Researcher: An arginine sits on a helix beside a hydrophobic pocket in our target, a bacterial antibiotic biosynthesis monooxygenase.

The target sequence is: MFVIAGTIAVDPSKRAQAVEPAAEMMRETRKEPGNLDYAFSLDMGEPGTIRVFEQWESQEALDLHFASPHMARFRETLGELGITGMNMQRYEIESVGPLF

The starting nanobody, numbered sequentially rather than by an antibody scheme, is: QVQLQESGGGLVQAGGSLRLSCAASGSTSSISLMGWYRQAPGKEREFVAGITSRGGAGYADSVKGRFTISRDNDTVYLQMNSLKPEDTAVYYCAADTDPSASYFLGPDYWGQGTQVTVSS

Co-folded model of the target and the binder:
């Protein structure tokens, strides 16, 4: 089990155009076996930043996600919107449980 | 740099089969994902199939069950069975070399394309 988290940099004036494509990507990805969580969120303090959070059971699940048709559609849509960068990192998860 | 060369396109009757090949050359050890896209006249390019370096494969709904993507080192194949006139398009090979930096930015490299024509 691991987490992928990071940011996508977009032109703030084009941020609204990303909302429905991101929602479709979240709906399709959440149907994938081995996806435990998948979220795009607007950063309340940085208008050009979209926060990404993903949780996966295995590398095999992530591989199928990379090769999926909804990933390909989302990448093409974001390319048309002209996103300016991203920073994505992998976190190996030792344990998950209640906060206390 | 990565270079991609497609081959195996041609004219085939409906119901027939073709096998496309894509040979990658150059800095190929960094390729993490390869795939096939197609573009019919007057239409936008669309995803067909993709395969990761670990062998995870995905397909567009329109070709699932008829097409099979496979990989042998730096060569990727697309076996196309039960072909239909709607499959007529230029087929492009594509590759990604660094998904961490370009996770949502689309393929880094493209081939020149190979024509597939399916007649009735």
């Amino acid at each position: 089990m691991f987490v992928i988290a990071g940011t996508i940099a977009v032109d703030p004036s084009k941020r609204a155009q990303a909302v429905e494509p991101a929602a479709e990507m979240m709906r399709e990805t959440r149907k994938e076996p081995g996806n435990l969580d998948y979220a795009f969120s607007l950063d309340m303090g940085e208008p050009g930043t979209i926060r990404v959070f993903e949780q996966w059971e295995s590398q095999e699940a992530l591989d199928l996600h990379f090769a999926s048709p909804h990933m390909a559609r989302f990448r093409e849509t974001l390319g048309e919107l002209g996103i300016t960068g991203m920073n994505m990192q992998r976190y190996e998860i030792e344990s998950v449980g209640p906060l206390f | 740099q990565v270079q991609l060369q497609e081959s195996g396109g041609g004219l085939v009757q409906a119901g027939g089969s073709l096998r496309l090949s894509c040979a990658a050359s150059g800095s190929t050890s960094s390729i993490s994902l390869m795939g096939w896209y197609r573009q019919a006249p007057g239409k936008e390019r669309e995803f067909v199939a993709g395969i990761t370096s670990r062998g995870g494969a995905g397909y567009a709904d329109s070709v699932k069950g008829r097409f099979t993507i496979s990989r042998d080192n730096d060569t990727v194949y697309l076996q196309m069975n039960s072909l239909k006139p709607e499959d007529t398009a230029v087929y492009y090979c594509a590759a990604d070399t660094d998904p961490s930096a370009s996770y949502f930015l689309g393929p880094d490299y493209w081939g020149q394309g190979t024509q597939v024509t399916v007649s009735s």

Modeller: That is the target's Arg75, which forms a salt bridge with binder Asp96, while binder Phe104 occupies the pocket. All structures here come from models, and their binding effects are computed, not measured.

Researcher: What do Gly56Ala in CDR2 and Gly106Pro in CDR3 do?

Modeller: Computed binding goes up, making this variant the baseline. Both glycines only graze the target. Ala56 now rests against its Asp63 and Leu64, and Pro106 against its Arg75 and Gly79. Added surface and stiffer loops could both help, though neither change is isolated.

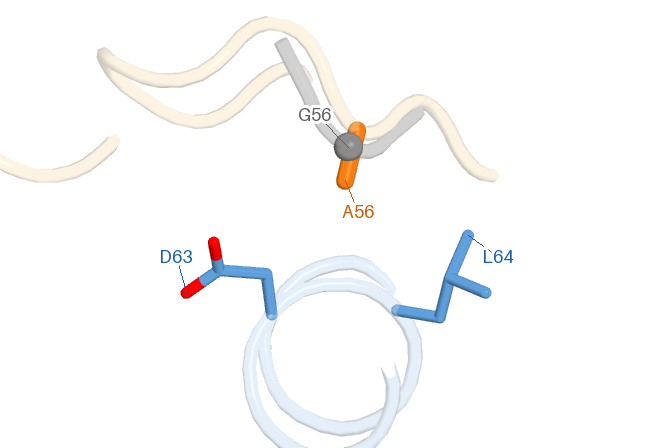
Gly56Ala beside target Asp63 and Leu64, with old side chains gray, new ones orange and target residues blue. In every panel, a dashed line is a polar contact in that particular model; the description keeps to bonds found in a majority of the models.

Researcher: And Ser32Thr in CDR1?

Modeller: Predicted binding is essentially unchanged, so serine stays. Either residue only brushes target Phe66.

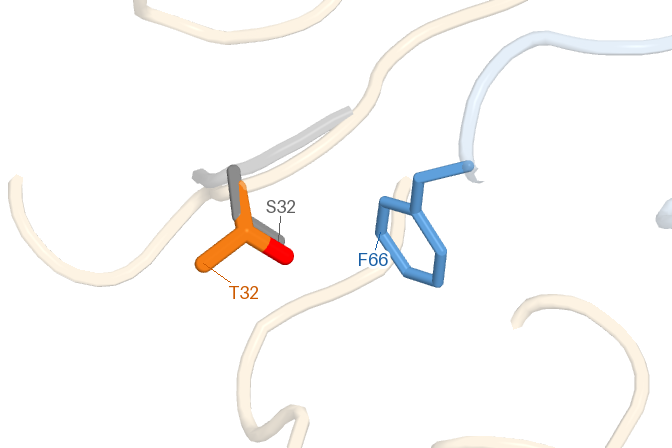
Ser32Thr near target Phe66.

Researcher: What about Leu33Tyr in CDR1, with Pro106Leu and Pro107Ile in CDR3?

Modeller: That gives a large predicted loss. Residue 33 leaves target Phe66 and Ala67 for Arg75. Leu106 keeps Arg75 but loses Gly79, and Ile107 finds no lasting partner. Binder Asp96's salt bridge also disappears. Replacing both prolines may reshape the loop.

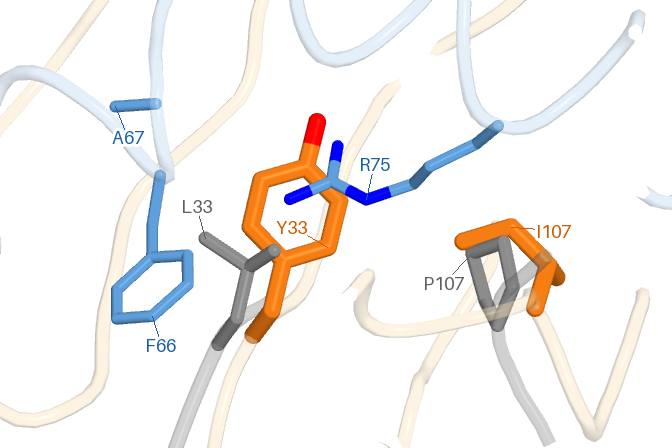
Leu33Tyr and Pro107Ile with target Phe66, Ala67 and Arg75.

Researcher: How about Ala57Thr in CDR2, with Pro99Leu and Tyr103Pro in CDR3?

Modeller: The variant ranks higher and becomes the baseline. Leu99 lies against target Phe66, which proline only skimmed. Pro103 gives up tyrosine's hydrogen bonds to target Glu54 and Arg75, and nestles among Phe66, Met86 and Met88. Thr57 remains peripheral, and binder Leu33 loses its packing. The new nonpolar fit plausibly outweighs the losses.

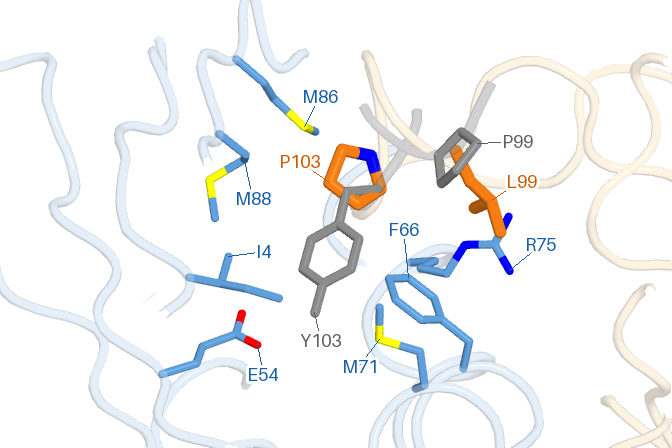
Tyr103Pro and Pro99Leu with target Glu54, Phe66, Met86 and Met88.

Researcher: Suppose Ala56Ser accompanies the reversions Leu99Pro and Pro103Tyr?

Modeller: Computed binding goes down. Ser56 keeps alanine's contacts and Tyr103 regains its hydrogen bond to target Glu54, but Pro99 falls away from target Phe66. That supports Leu99 and Pro103 as a pair, though Ser56 could share responsibility.

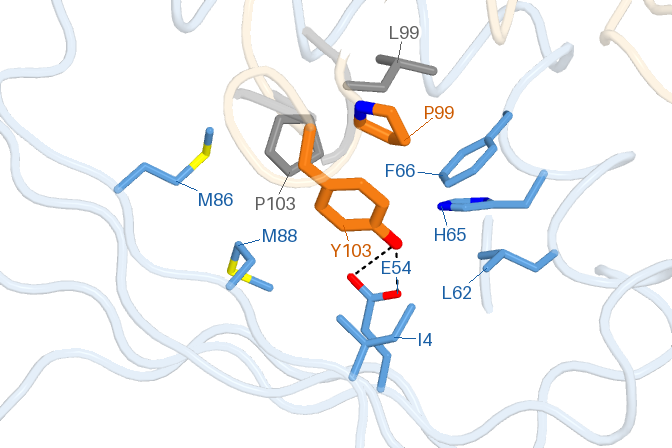
Pro103Tyr and Leu99Pro with target Glu54, Phe66 and Met88.

Researcher: What happens with Ser102Gly, Pro103Leu and Phe104Ile, all in CDR3?

Modeller: Predicted binding is sharply reduced. Ile104 still meets target Ile8, Leu78 and Met86, but loses much of the pocket, including Phe40, Val52 and Phe74. Leu103 trades proline's hydrophobic partners for target Arg75, while residue 102 remains marginal. An underfilled pocket is a likely contributor.

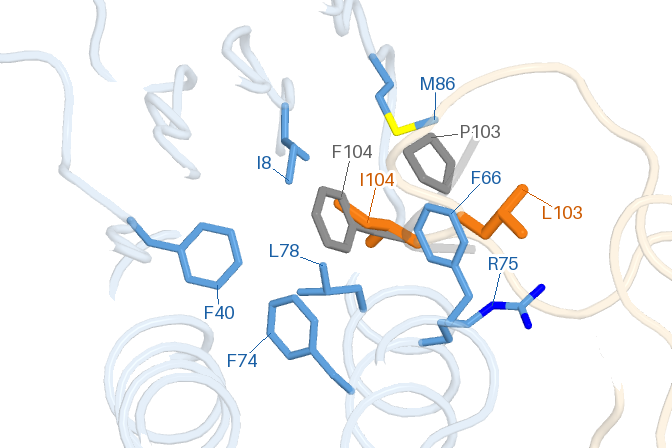
Phe104Ile and Pro103Leu with target Ile8, Phe40, Phe74 and Arg75.

Researcher: And Gly58Arg in CDR2, with Asp96Ser and Ser102Thr?

Modeller: This ranks far lower, and the model cannot place the nanobody reliably. Serine cannot keep aspartate's salt bridge to target Arg75, and the other positions had only glancing contacts. Without a trustworthy structure, the cause stays open.

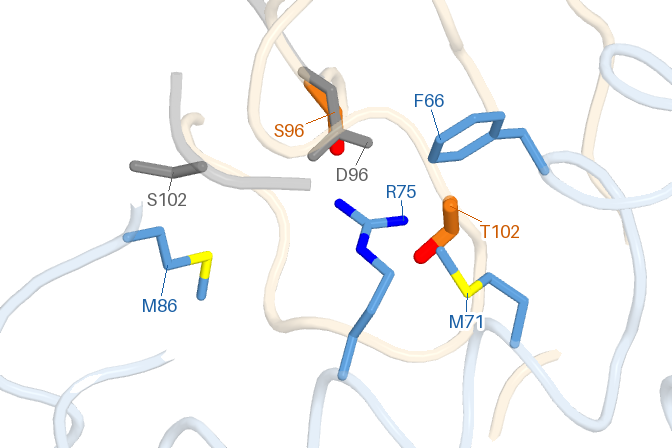
Ser102Thr and Asp96Ser laid onto the baseline's pose, with target Phe66, Arg75 and Met86.

Researcher: What of Asp96Phe, Pro103Ser and Leu105Asp in CDR3?

Modeller: The predicted loss is large. Phe96 leans on target Arg75 in place of the salt bridge. Ser103 and Asp105 largely withdraw from the target's Met86, Met88 and Ile83, and binder Leu99 loses target Phe66. Polar side chains probably suit this greasy surface poorly.

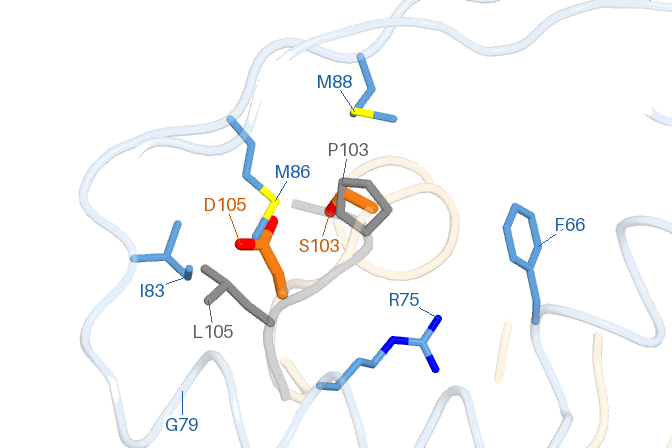
Pro103Ser and Leu105Asp with target Phe66, Ile83, Met86 and Met88.

Researcher: What does Tyr59Leu in CDR2 do?

Modeller: The ranking holds about level, so tyrosine remains. Both side chains sit at the fringe, scarcely reaching target Pro69.

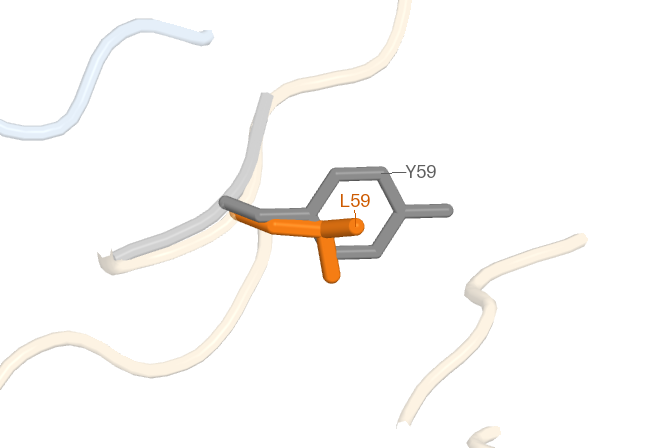
Tyr59Leu, with no target residue close enough to draw.

Researcher: And Leu105Trp?

Modeller: Predicted binding is reduced. Tryptophan retains leucine's packing against target Ile83 and Met86 and its backbone hydrogen bond to Arg75. The extra bulk finds no new partner, but the contacts don't explain the drop.

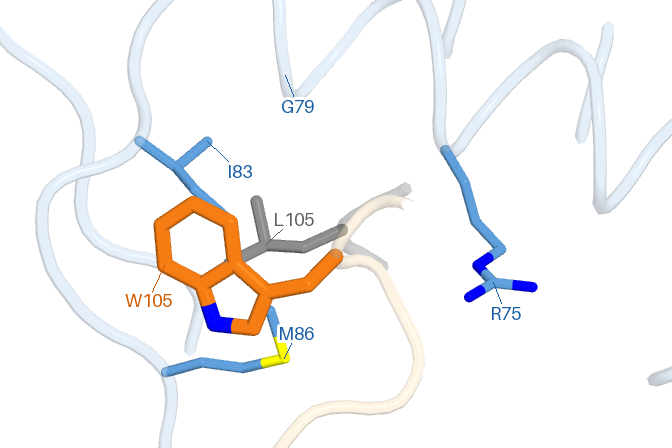
Leu105Trp with target Arg75, Ile83 and Met86.

Researcher: How does Phe104Trp fare?

Modeller: It ranks lower. Tryptophan keeps phenylalanine's pocket contacts and adds a hydrogen bond to target Tyr38, but neighbouring binder Leu105 loses target Ile83. The larger ring may nudge the loop out of place.

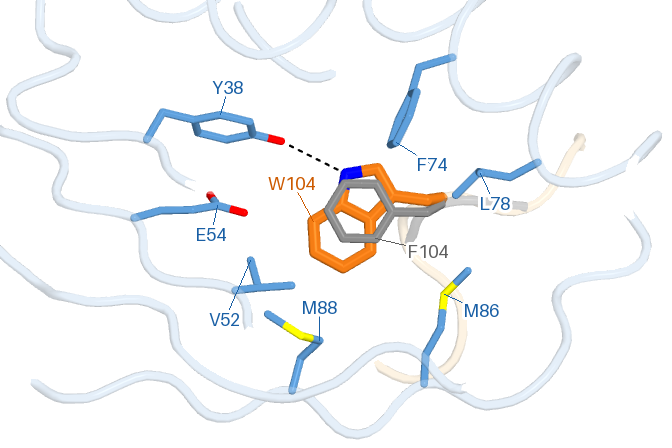
Phe104Trp with target Tyr38, Val52, Phe74 and Leu78.

Researcher: And Phe104Ile alone?

Modeller: Computed binding goes down steeply. Isoleucine loses target Phe40, Val52 and Met88, all on strands, suggesting that a short, branched side chain cannot span the pocket as a flat ring does. This change alone could account for the large loss when it accompanied Ser102Gly and Pro103Leu.

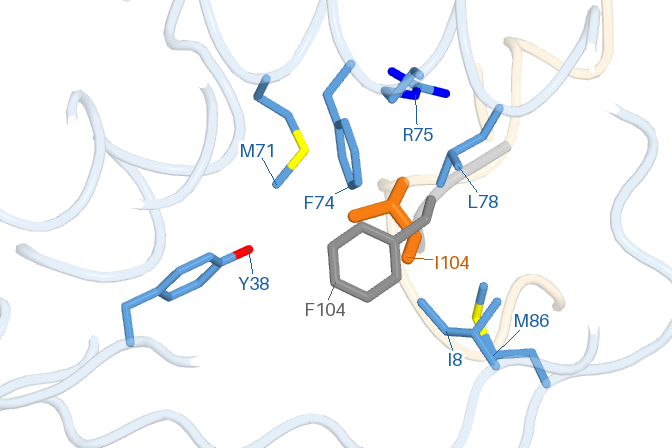
Phe104Ile with target Ile8, Met71, Phe74 and Leu78.

Researcher: What about Pro103Trp?

Modeller: That brings a predicted loss. Tryptophan reaches target Ile4 and Leu62 and keeps Met88, but abandons Phe66 and Met86. Proline's compact ring and restricted backbone may seat the loop better.

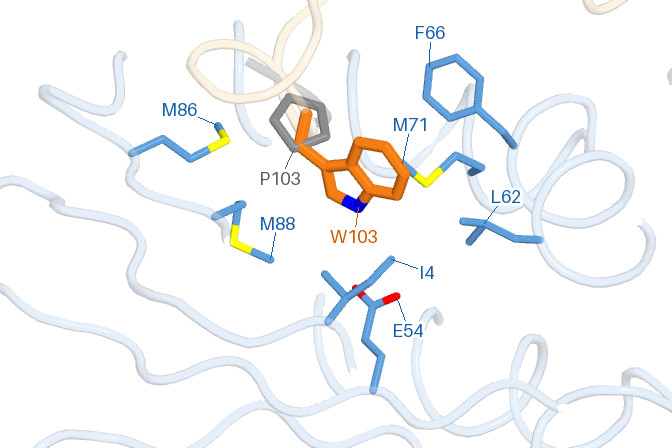
Pro103Trp with target Ile4, Leu62, Phe66 and Met86.

Researcher: Does Thr57Tyr alter anything?

Modeller: Predicted binding is about the same, and threonine stays. Either residue only skims target Leu64 and Ala67, which suggests that position 57 contributes little.

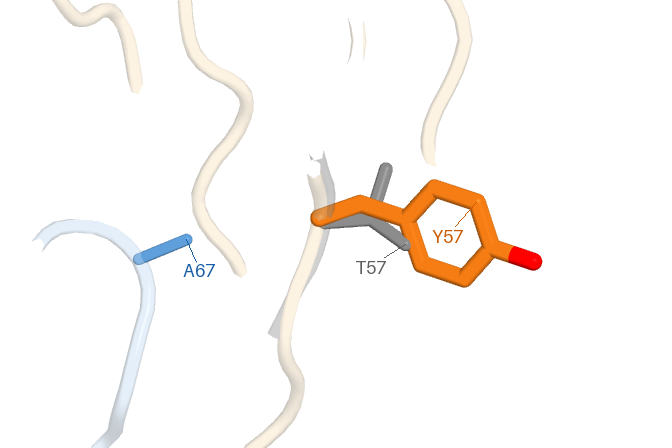
Thr57Tyr near target Ala67.

Researcher: What about Asp96Pro, Leu105Val and Pro107Glu together?

Modeller: The variant ranks much lower. Glu107 takes over the salt bridge to target Arg75 as Pro96 loses contact. The shorter Val105 loses target Ile83 and hardly reaches Met86, while binder Leu99 and Pro103 also shed packing. A relocated charge pair apparently cannot compensate.

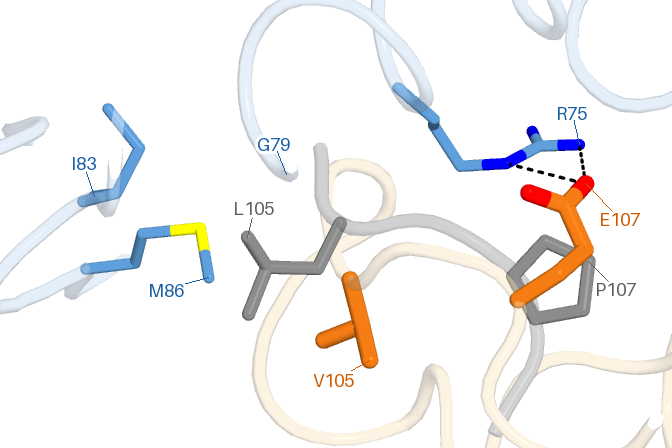
Leu105Val and Pro107Glu with target Arg75, Ile83 and Met86.

Researcher: And Ala101Gly in CDR3 with Phe104Trp?

Modeller: Computed binding goes down. Residue 101 only brushes target Met86 either way. Trp104 shifts toward target Ile50 and Ile83, losing Met71, Met86 and Met88, while binder Pro103 swaps Phe66 and Met86 for Met25, Met71 and Phe74. Glycine's flexibility does not appear to rescue tryptophan.

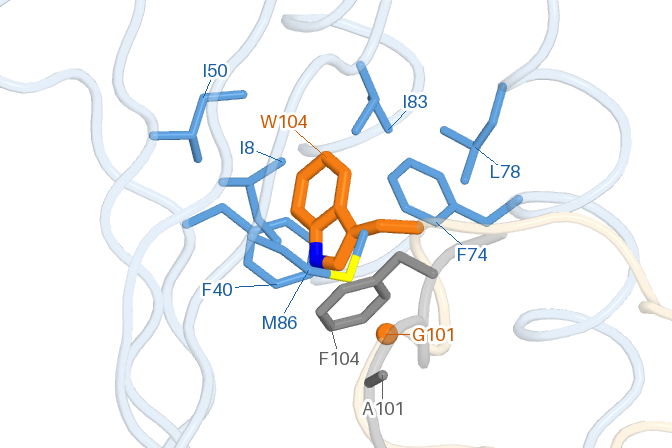
Phe104Trp and Ala101Gly with target Phe40, Ile50, Ile83 and Met86.

Researcher: What does Asp96Lys do?

Modeller: It yields a predicted gain and becomes the baseline. The salt bridge to target Arg75 gives way to neighbouring positive charges. Binder Thr52 and Pro103 lose some packing, and Leu105 loses its backbone hydrogen bond. These contacts don't explain the gain, but the bridge seems dispensable, so its loss alone is a poor explanation for earlier drops.

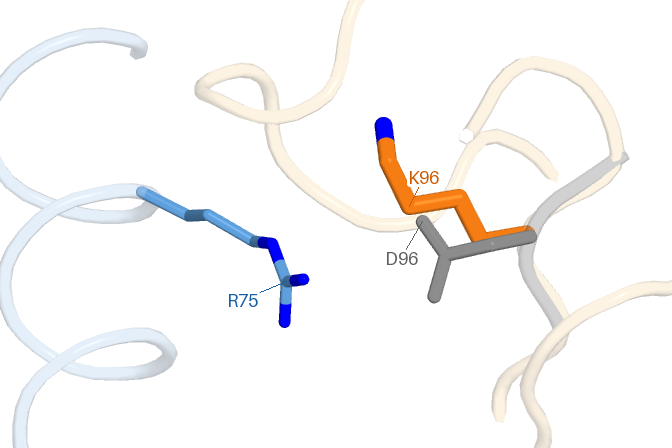
Asp96Lys beside target Arg75.

Researcher: And Thr52Ile in CDR2, with Pro103Ser and Pro106Val?

Modeller: Predicted binding is greatly reduced, and no dependable arrangement emerges. In the baseline, Thr52 is marginal, while Pro103 meets target Met86 and Met88 and Pro106 meets target Arg75 and Gly79. Removing both prolines may loosen CDR3, though no single change can be blamed.

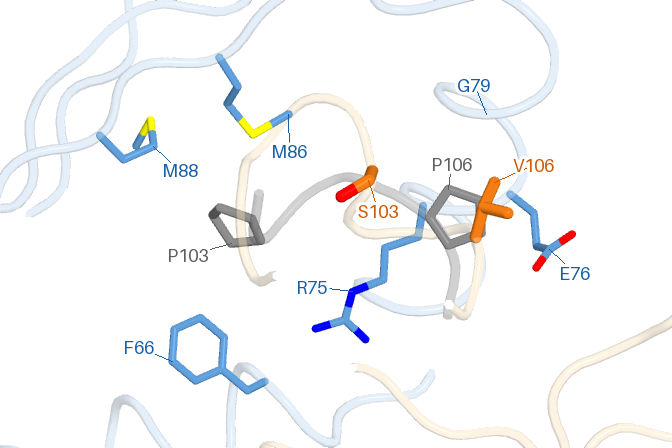
Pro103Ser and Pro106Val laid onto the baseline's pose, with target Arg75, Gly79, Met86 and Met88.

Researcher: Which design comes out best overall?

Modeller: The one carrying Gly56Ala, Ala57Thr, Asp96Lys, Pro99Leu, Tyr103Pro and Gly106Pro. It ranks far higher than the start, with a confidently predicted interface.

Its sequence is: QVQLQESGGGLVQAGGSLRLSCAASGSTSSISLMGWYRQAPGKEREFVAGITSRGATGYADSVKGRFTISRDNDTVYLQMNSLKPEDTAVYYCAAKTDLSASPFLPPDYWGQGTQVTVSS

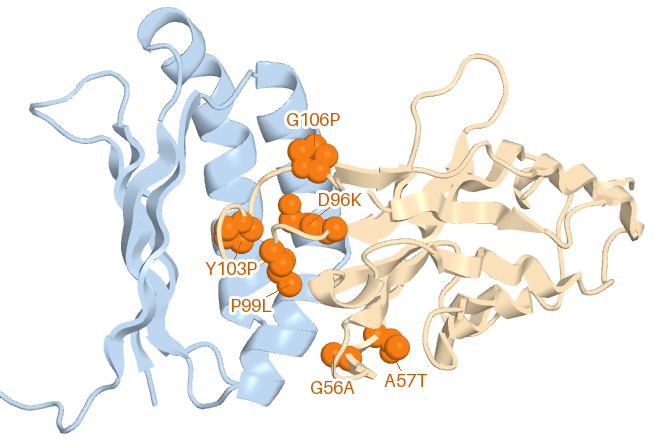
The final complex, with the target pale blue, the binder pale orange and changed side chains as orange spheres.

Researcher: So what does this target want from a binder?

Modeller: The predictions favor a hydrophobic CDR3 of carefully matched size. Binder Phe104 anchors it in the pocket lined by target Ile8, Phe40, Val52, Met71, Phe74 and Leu78. Beside it, Pro103 covers the target's Met86 and Met88, and Leu105 its Ile83 and Met86. Leu99 against target Phe66, Pro106 against target Arg75 and Gly79, and a small Ala56 against target Asp63 and Leu64 are also favored, though each arrived alongside other changes.

Binder Arg54 and Arg45 add salt bridges to target Asp63 and Glu76 respectively, but neither position is varied. Lysine outranks aspartate at binder position 96 for unclear reasons, and the substitutions at 32, 57 and 59 alone matter little.

The predictions argue against tryptophan at 103, 104 or 105 and isoleucine at 104. Less directly, they discourage polar residues at 103 and 105, replacing Pro106, and sacrificing hydrophobic fit for an extra hydrogen bond or salt bridge.